Self-Study Notes: A Minibinder Against a MarR-Family Regulator

The target is a DNA-binding transcriptional regulator of the MarR family, possibly one domain of it. The binder is a 93-residue minibinder built largely from strands.

Target sequence: MTGIHQAASAASDQAAWSQVLALHTYVERQLAQALQRKHGVGLSEYRALEHLARAADGELRMQELADRVGLGQSSVTRLVGRLDTAGFVVRDLCPDDKRGVYAVITDEGRRRYAAARGTYGEVLSSALNTAGGDSALARTVHALRSGA

Starting binder sequence: GPPVTVDIEVYLKDRVERAVVREVAPNSAKIAKIPSLDVNVPVHWKATKGVIKVMVYYKGQAQGKKEVPVDSGDWHEVVIPSLEMTVRFRIRQ

Co-folded model of the target and the binder:
Amino acid sequence: MTGIHQAASAASDQAAWSQVLALHTYVERQLAQALQRKHGVGLSEYRALEHLARAADGELRMQELADRVGLGQSSVTRLVGRLDTAGFVVRDLCPDDKRGVYAVITDEGRRRYAAARGTYGEVLSSALNTAGGDSALARTVHALRSGA
Amino acid sequence: GPPVTVDIEVYLKDRVERAVVREVAPNSAKIAKIPSLDVNVPVHWKATKGVIKVMVYYKGQAQGKKEVPVDSGDWHEVVIPSLEMTVRFRIRQ
């Protein structure tokens, strides 16, 4: 009965994963909507500014920033370009720097991150509270908060 | 440390423009914009290394850079001979 055992285990894992994805999708939508509405920044832009603000000297290599935000190289290049245009980031593109290209947070970028950080925390907690009252998501929220 | 001021002079051929970047904080960048020359000069205080890094952009393209100790009071230069450009800068505490 090996095939039946493997199929049941795989179906159970897929169902559990679907609940995690539903919670994640809901929470990220709430965060993205609030950040855009109140601060004019997207969720990935917020996360990029957070990583830069916490980095030593306020800078990260482009590849490292991509890894931390969970984006491919072309996507992080476009994201940093938008932040540069907005005045929140500069690129260190000097041609004789063999250490690669860095993204560097500006004073204005730090101020935008600081203003947005409060909203992020409040909306995250509110979204988890709301999901905790939803019969489809409540068990996942409870498991997440209990393991803290 | 306390924020610093960076004085900037840009020589481009026979033209000279000046800018002052105030309140340069540790671990952040500020940009001196000189739109008359289409020059931007980002200034980045790298506090873990105790240096100020000055970068020179002309028409959106990187042209040069220099790192100097943040406690230096001397004038320093970024020379870009192909453009007949020199950027002078000095850190004031």

The structures and the binding effects described here are all computed; none is measured.

The site on the target mixes charge and grease. Asp57, Glu59, Asp92 and Asp107 supply negative charge, Arg91 and Arg110 positive charge, and Val90, Leu93, Val104 and Ile105 hydrophobic surface. In the starting model, binder strands 3 to 6 and the loop after strand 4 cover it. Each candidate below is compared with the running best, which is at first the starting design.

1. How does the pair Ser28Trp and Lys30Asn, both on binder strand 3, look for binding?
Prediction: Poor; binding deteriorates by a large margin, and the running best stays. In the running best, Ser28 hydrogen-bonds to target Arg110, while Lys30 forms a salt bridge with target Asp107. The model places neither new side chain reliably. Asn30 carries no charge to pair with Asp107, which may contribute, but the two swaps are not separated.

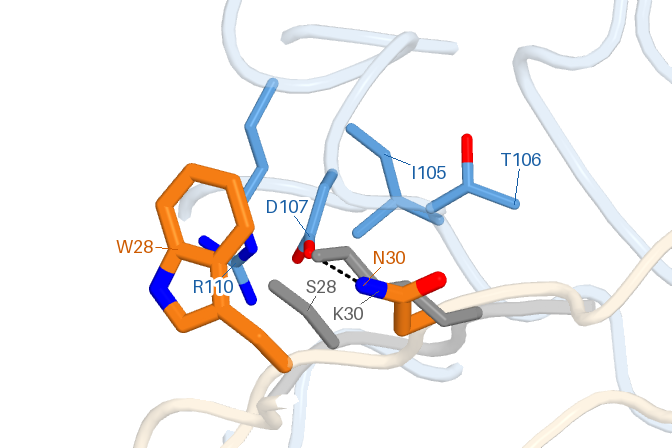
Close-up of Ser28Trp and Lys30Asn with target Ile105, Thr106, Asp107 and Arg110; old side chains are gray, new ones orange and target residues blue. Dashes in these pictures mark polar contacts in a single prediction; a bond that most other predictions lack is treated as absent in the text.

2. What does the pair His44Ile (strand 4) and Tyr57Val (strand 5) do to the strength of the complex?
Prediction: It weakens it, and the candidate is set aside. His44 hydrogen-bonds to the backbone of target Asp57 and touches Glu59 and Val104; Ile44 keeps only Val104. Tyr57 hydrogen-bonds to the backbone of Arg91 and Leu93, whereas Val57 has no steady contact. Both new side chains are purely hydrophobic and cannot replace those hydrogen bonds, a likely cost, though its split between them is unknown.

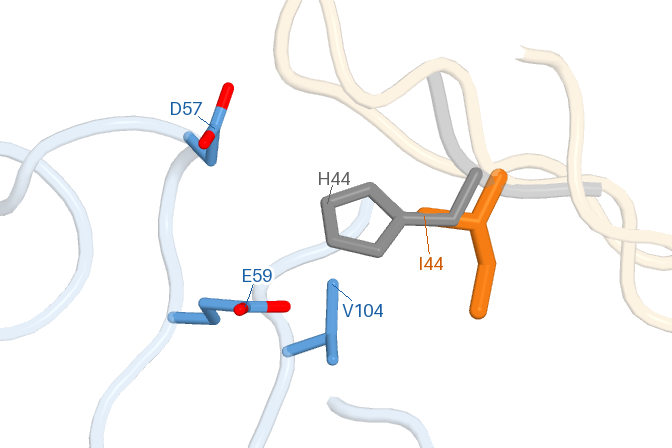
Close-up of His44Ile with target Asp57, Glu59 and Val104.

3. How does the Met55Gln variant, changed on strand 5, compare with the running best in its affinity for the target?
Prediction: It falls far short of the reference, which stays in place. Met55 lies against target Asp92. Gln55 does too, and adds a hydrogen bond to the backbone of Leu93, yet binder Lys65 loses its salt bridge with target Asp97. That loss may matter, but the contacts do not account for so large a drop.

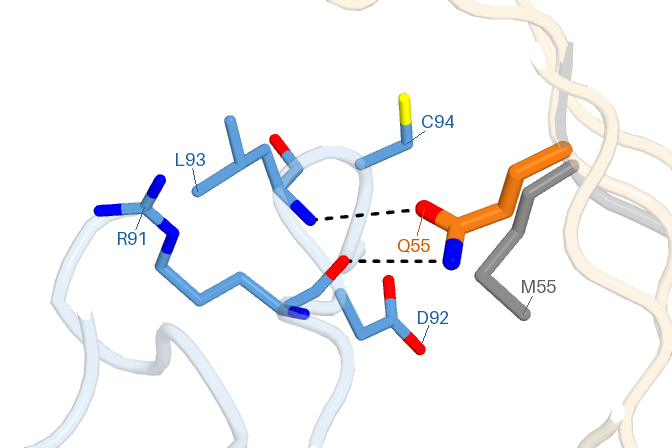
Close-up of Met55Gln with target Arg91, Asp92, Leu93 and Cys94.

4. How does the pair Lys46Tyr (strand 4) and Lys65Glu (strand 6) look for binding?
Prediction: Poor; binding deteriorates greatly, and the running best is kept. Lys46 pairs with target Glu59 and Lys65 with target Asp97, both through salt bridges. Neither replacement has a reliable modelled position. Glu65 would bring negative charge to an already acidic patch, so repulsion is a plausible factor, but the pair cannot show how much each swap costs.

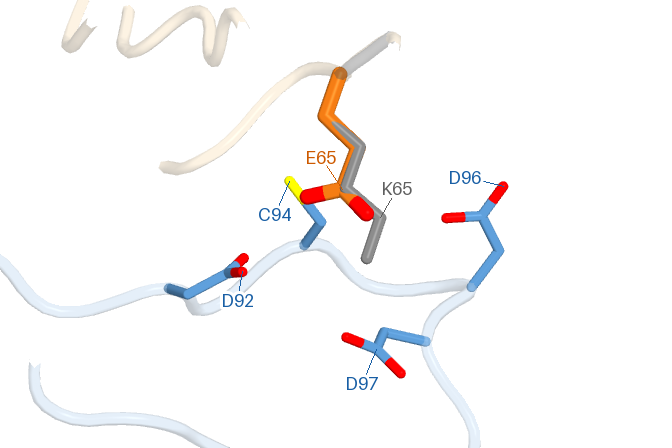
Close-up of Lys65Glu, laid onto the earlier design's pose, with target Asp92, Cys94, Asp96 and Asp97.

5. What does the pair Glu23Gly, in a binder loop, and His44Ala, on strand 4, do to the strength of the complex?
Prediction: It weakens it severely, so the running best does not change. Glu23 has no steady contact with the target, while His44 holds the Asp57 backbone and touches Glu59 and Val104. Ala44 is too small and nonpolar to supply that hydrogen bond, which may explain part of the loss. The new arrangement is uncertain, and the share due to Glu23Gly is unknown.

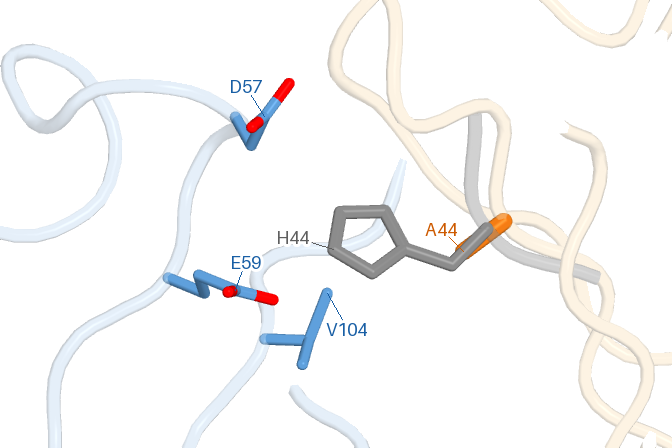
Close-up of His44Ala with target Asp57, Glu59 and Val104.

6. How does the Pro42Lys variant, changed on strand 4, compare with the running best in its affinity for the target?
Prediction: It falls far short of the reference and is not carried forward. Pro42 rests against target Val90, and Lys42 still touches the same residue. The contact list therefore shows no loss. A charged side chain is a poorer partner for hydrophobic valine than proline is, which may be part of the reason.

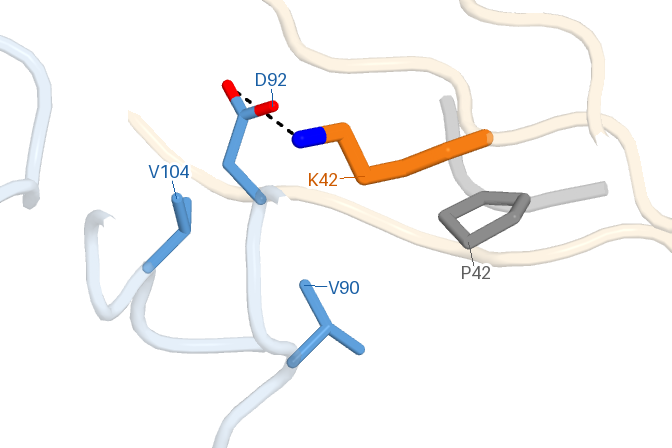
Close-up of Pro42Lys with target Val90, Asp92 and Val104.

7. How does His44Arg, on strand 4, look for binding?
Prediction: Poor; binding deteriorates, and the running best stands. Arg44 gains salt bridges with target Glu59 and Asp92 and keeps Val104, but gives up the hydrogen bond to the Asp57 backbone. The binder also shifts, and Asn27 and Ser28 lose their hydrogen bonds to Arg110. The contacts do not settle the cause; extra charge pairing evidently does not guarantee a better prediction.

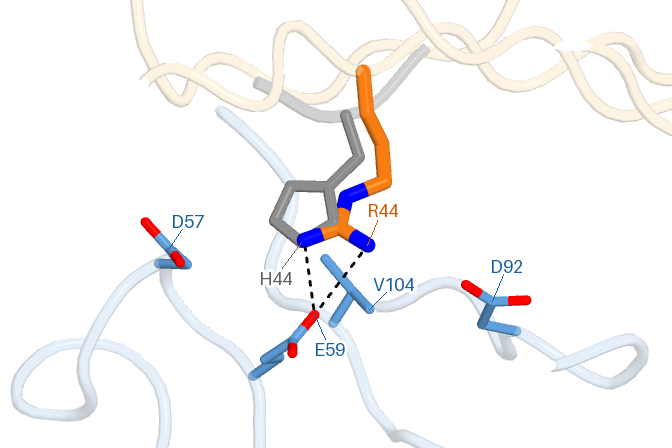
Close-up of His44Arg with target Asp57, Glu59, Asp92 and Val104.

8. What does His44Lys, at the same strand 4 position, do to the strength of the complex?
Prediction: It weakens it, and His44 remains in the running best. Lys44 retains the hydrogen bond to the Asp57 backbone and the contact with Val104, but no longer touches Glu59. Elsewhere, Asn27 and Ser28 lose their hydrogen bonds to target Arg110. Since the main hydrogen bond survives, the contacts give no clear reason for the decline.

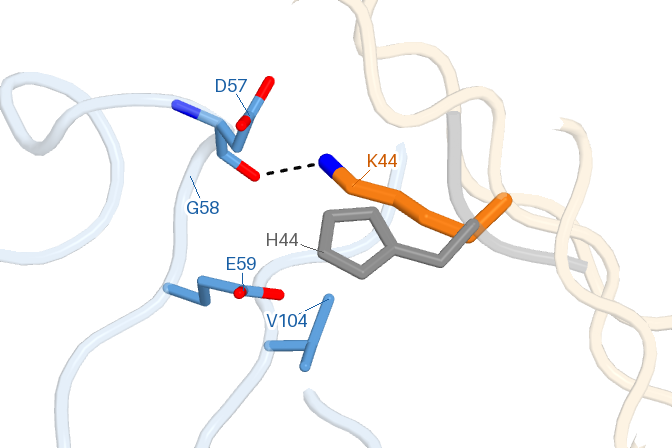
Close-up of His44Lys with target Asp57, Gly58, Glu59 and Val104.

9. How does the variant with Ser28Gln (strand 3) and Lys53Tyr (strand 5) compare with the running best in its affinity for the target?
Prediction: It falls far short of the reference, which is retained. Ser28 hydrogen-bonds to target Arg110, and Lys53 forms a salt bridge with target Asp92. Neither Gln28 nor Tyr53 is placed with confidence. Losing the lysine's charge pairing may hurt, but the two swaps arrive together and cannot be ranked.

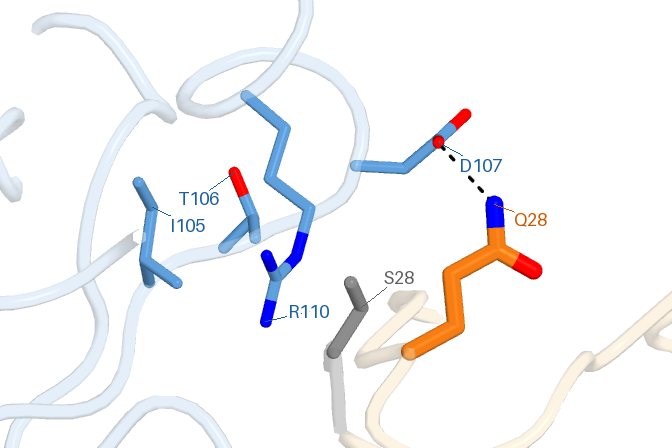
Close-up of Ser28Gln with target Ile105, Thr106, Asp107 and Arg110.

10. How does Tyr57His, on strand 5, look for binding?
Prediction: Promising; binding improves, and this candidate becomes the running best. Tyr57 hydrogen-bonds to the backbone of target Arg91 and Leu93; His57 keeps only the Arg91 bond. Ile31 now also touches Thr106, while Asn27 and Ser28 lose their bonds to Arg110. Histidine is still able to hydrogen-bond, but the contacts do not explain why it does better than tyrosine.

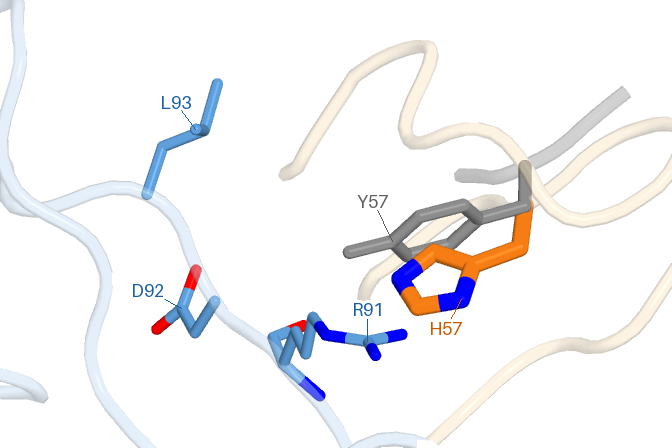
Close-up of Tyr57His with target Arg91, Asp92 and Leu93.

11. What does Lys53Pro, on strand 5, do to the strength of the complex?
Prediction: It weakens it, so the running best keeps Lys53. That lysine lies against target Asp92 and forms a salt bridge with it. Pro53 makes no steady contact with the target. Proline's side chain has neither charge nor hydrogen-bonding groups to offer an aspartate, which probably accounts for some of the loss.

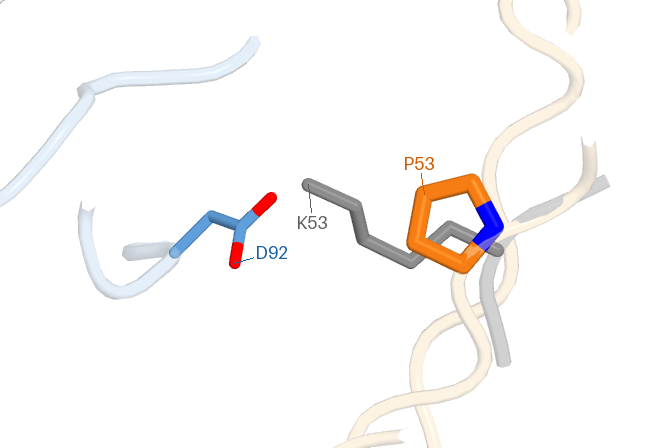
Close-up of Lys53Pro with target Asp92.

12. How does the Ile31Tyr variant, changed on strand 3, compare with the running best in its affinity for the target?
Prediction: It falls short of the reference, and Ile31 stays. Ile31 touches target Val90 and Thr106; Tyr31 keeps Val90 only. Hydrogen bonds from Asn27 and Ser28 to Arg110 return, yet the prediction is still worse. The larger, more polar tyrosine may suit this spot less well than compact, greasy isoleucine.

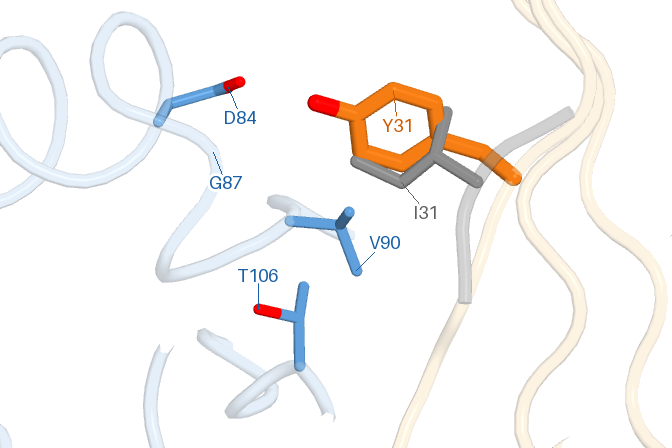
Close-up of Ile31Tyr with target Asp84, Gly87, Val90 and Thr106.

13. How does the pair Ala29Leu (strand 3) and Lys53Asn (strand 5) look for binding?
Prediction: Promising; binding improves, and the pair enters the running best alongside His57. Leu29 keeps the backbone hydrogen bonds to target Asp107 and adds contact with Val90, Val104 and Thr106. Asn53 replaces the salt bridge to Asp92 with a hydrogen bond. Leucine's added hydrophobic surface is a likely help, but the gain belongs to the pair, as neither swap is tested alone.

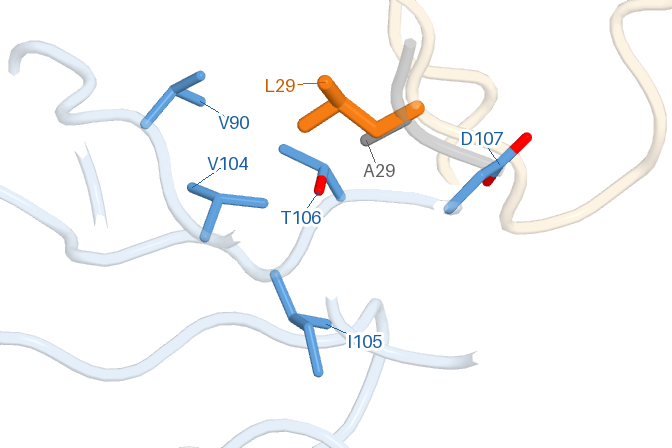
Close-up of Ala29Leu with target Val90, Val104, Ile105, Thr106 and Asp107.

14. What does Ala47Ser, in the loop after strand 4, do to the strength of the complex?
Prediction: Nothing notable; the candidate is about level with the running best, which stays unchanged. Residue 47 uses its backbone to hydrogen-bond with target Asp57, and does so with either side chain. Serine's added hydroxyl makes no listed contact, which fits the flat result.

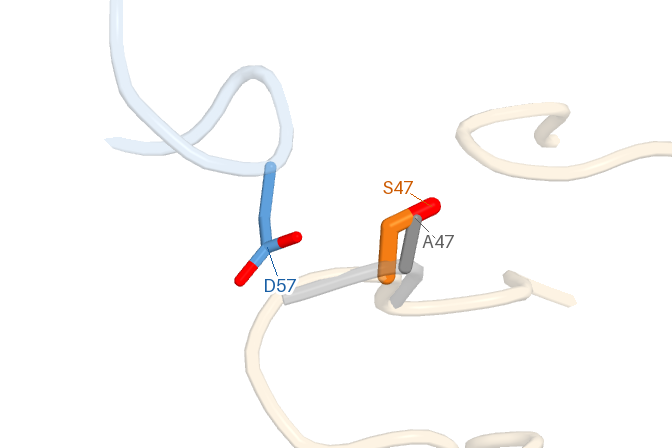
Close-up of Ala47Ser with target Asp57.

15. How does the variant with His44Tyr (strand 4) and Lys65Gly (strand 6) compare with the running best in its affinity for the target?
Prediction: It falls far short of the reference and is dropped. Tyr44 reproduces His44's listed contacts with Asp57 and Val104. Gly65, with no side chain, loses Lys65's salt bridge to target Asp92 and its contact with Leu93. That loss is a plausible factor, but contacts from Leu29, Lys30 and Ile31 also disappear, and the pair leaves the blame unassigned.

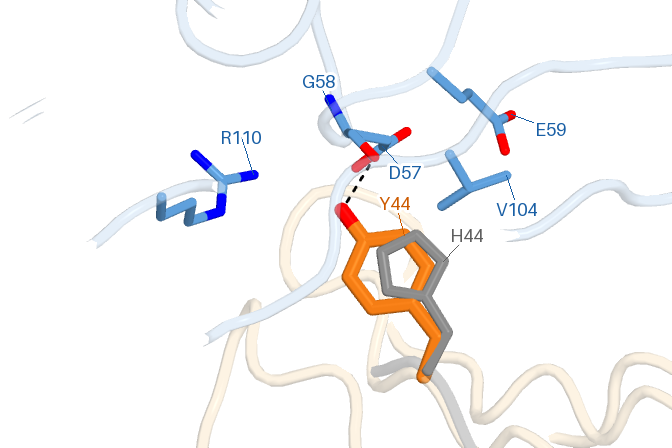
Close-up of His44Tyr with target Asp57, Gly58, Glu59, Val104 and Arg110.

16. How does Leu29His, on strand 3, look for binding?
Prediction: Poor; binding deteriorates, and Leu29 is retained. His29 still touches Val90, Val104 and Thr106, and adds a hydrogen bond to the backbone of target Ile105. However, Ser28 and Lys30 lose contacts with Asp107, and His44 loses its bond to the Asp57 backbone. Histidine is also more polar than leucine, perhaps a disadvantage beside the two valines.

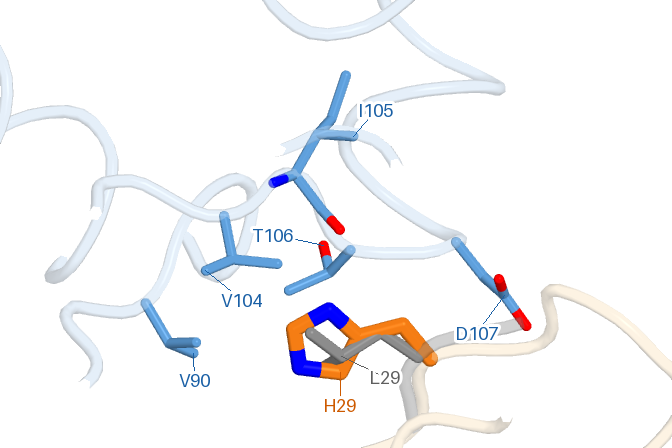
Close-up of Leu29His with target Val90, Val104, Ile105, Thr106 and Asp107.

17. What does Lys46Pro, on strand 4, do to the strength of the complex?
Prediction: Nothing notable; it is about level with the running best, which keeps Lys46. Pro46 still touches target Asp57 but cannot form the salt bridge with Glu59. Meanwhile, Lys30 gains a salt bridge with Asp107 and Asn27 a hydrogen bond to Arg110. These gains may offset the lost charge pair.

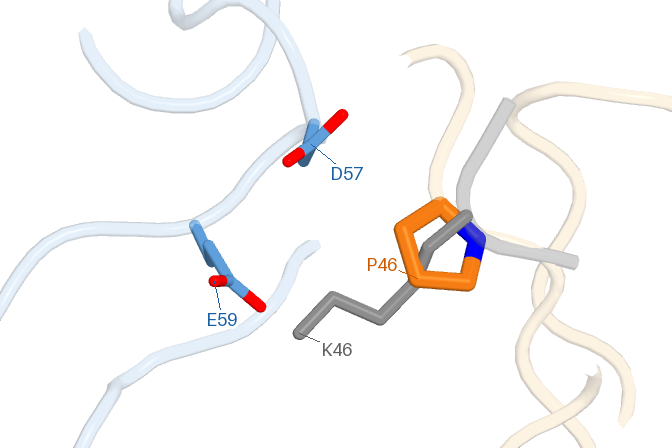
Close-up of Lys46Pro with target Asp57 and Glu59.

The overall best is therefore the running best from candidate 13, carrying Tyr57His, Ala29Leu and Lys53Asn. It is predicted to bind far better than the starting design, and its modelled interface is confident.

Final binder sequence: GPPVTVDIEVYLKDRVERAVVREVAPNSLKIAKIPSLDVNVPVHWKATKGVINVMVHYKGQAQGKKEVPVDSGDWHEVVIPSLEMTVRFRIRQ

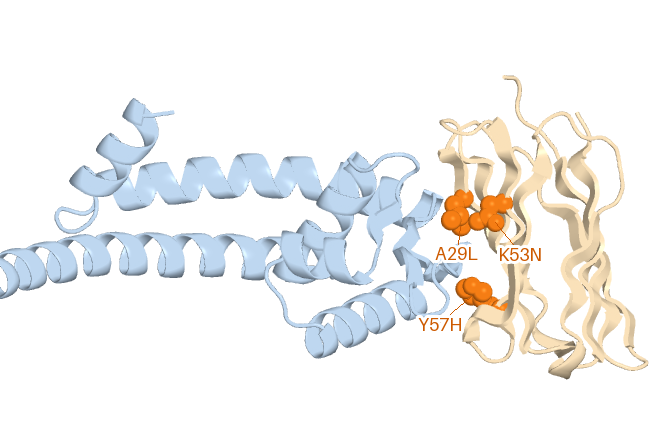
The whole final complex, with the target pale blue, the binder pale orange and the side chains that differ from the start as orange spheres.

What does this target want from a binder? The predictions favor a greasy center with polar contacts around it. On strand 3, they favor leucine at 29, over histidine directly and over alanine only as part of a pair, and isoleucine over tyrosine at 31, both near Val90. Proline at 42 and methionine at 55 are each far better than the one polar replacement tried.

Around that center, His44 outperforms arginine and lysine in single swaps; isoleucine, alanine and tyrosine also fail there, but only in pairs. His57 is favored over tyrosine. Position 53 seems to need a side chain that can engage Asp92: asparagine does so in a winning pair, while proline loses that contact and weakens the prediction. Lys65 suits the acidic patch, though glutamate and glycine are tested there only alongside other swaps. Ser28 and Lys30 are also best left alone, with the same caution about pairs.

Positions 46 and 47 look more forgiving: proline at 46 and serine at 47 change little. The predictions advise against polar or charged swaps at the greasy positions, and against giving up the contacts with Asp92. They also warn against counting contacts as proof, since several candidates gain hydrogen bonds or salt bridges and still fare worse.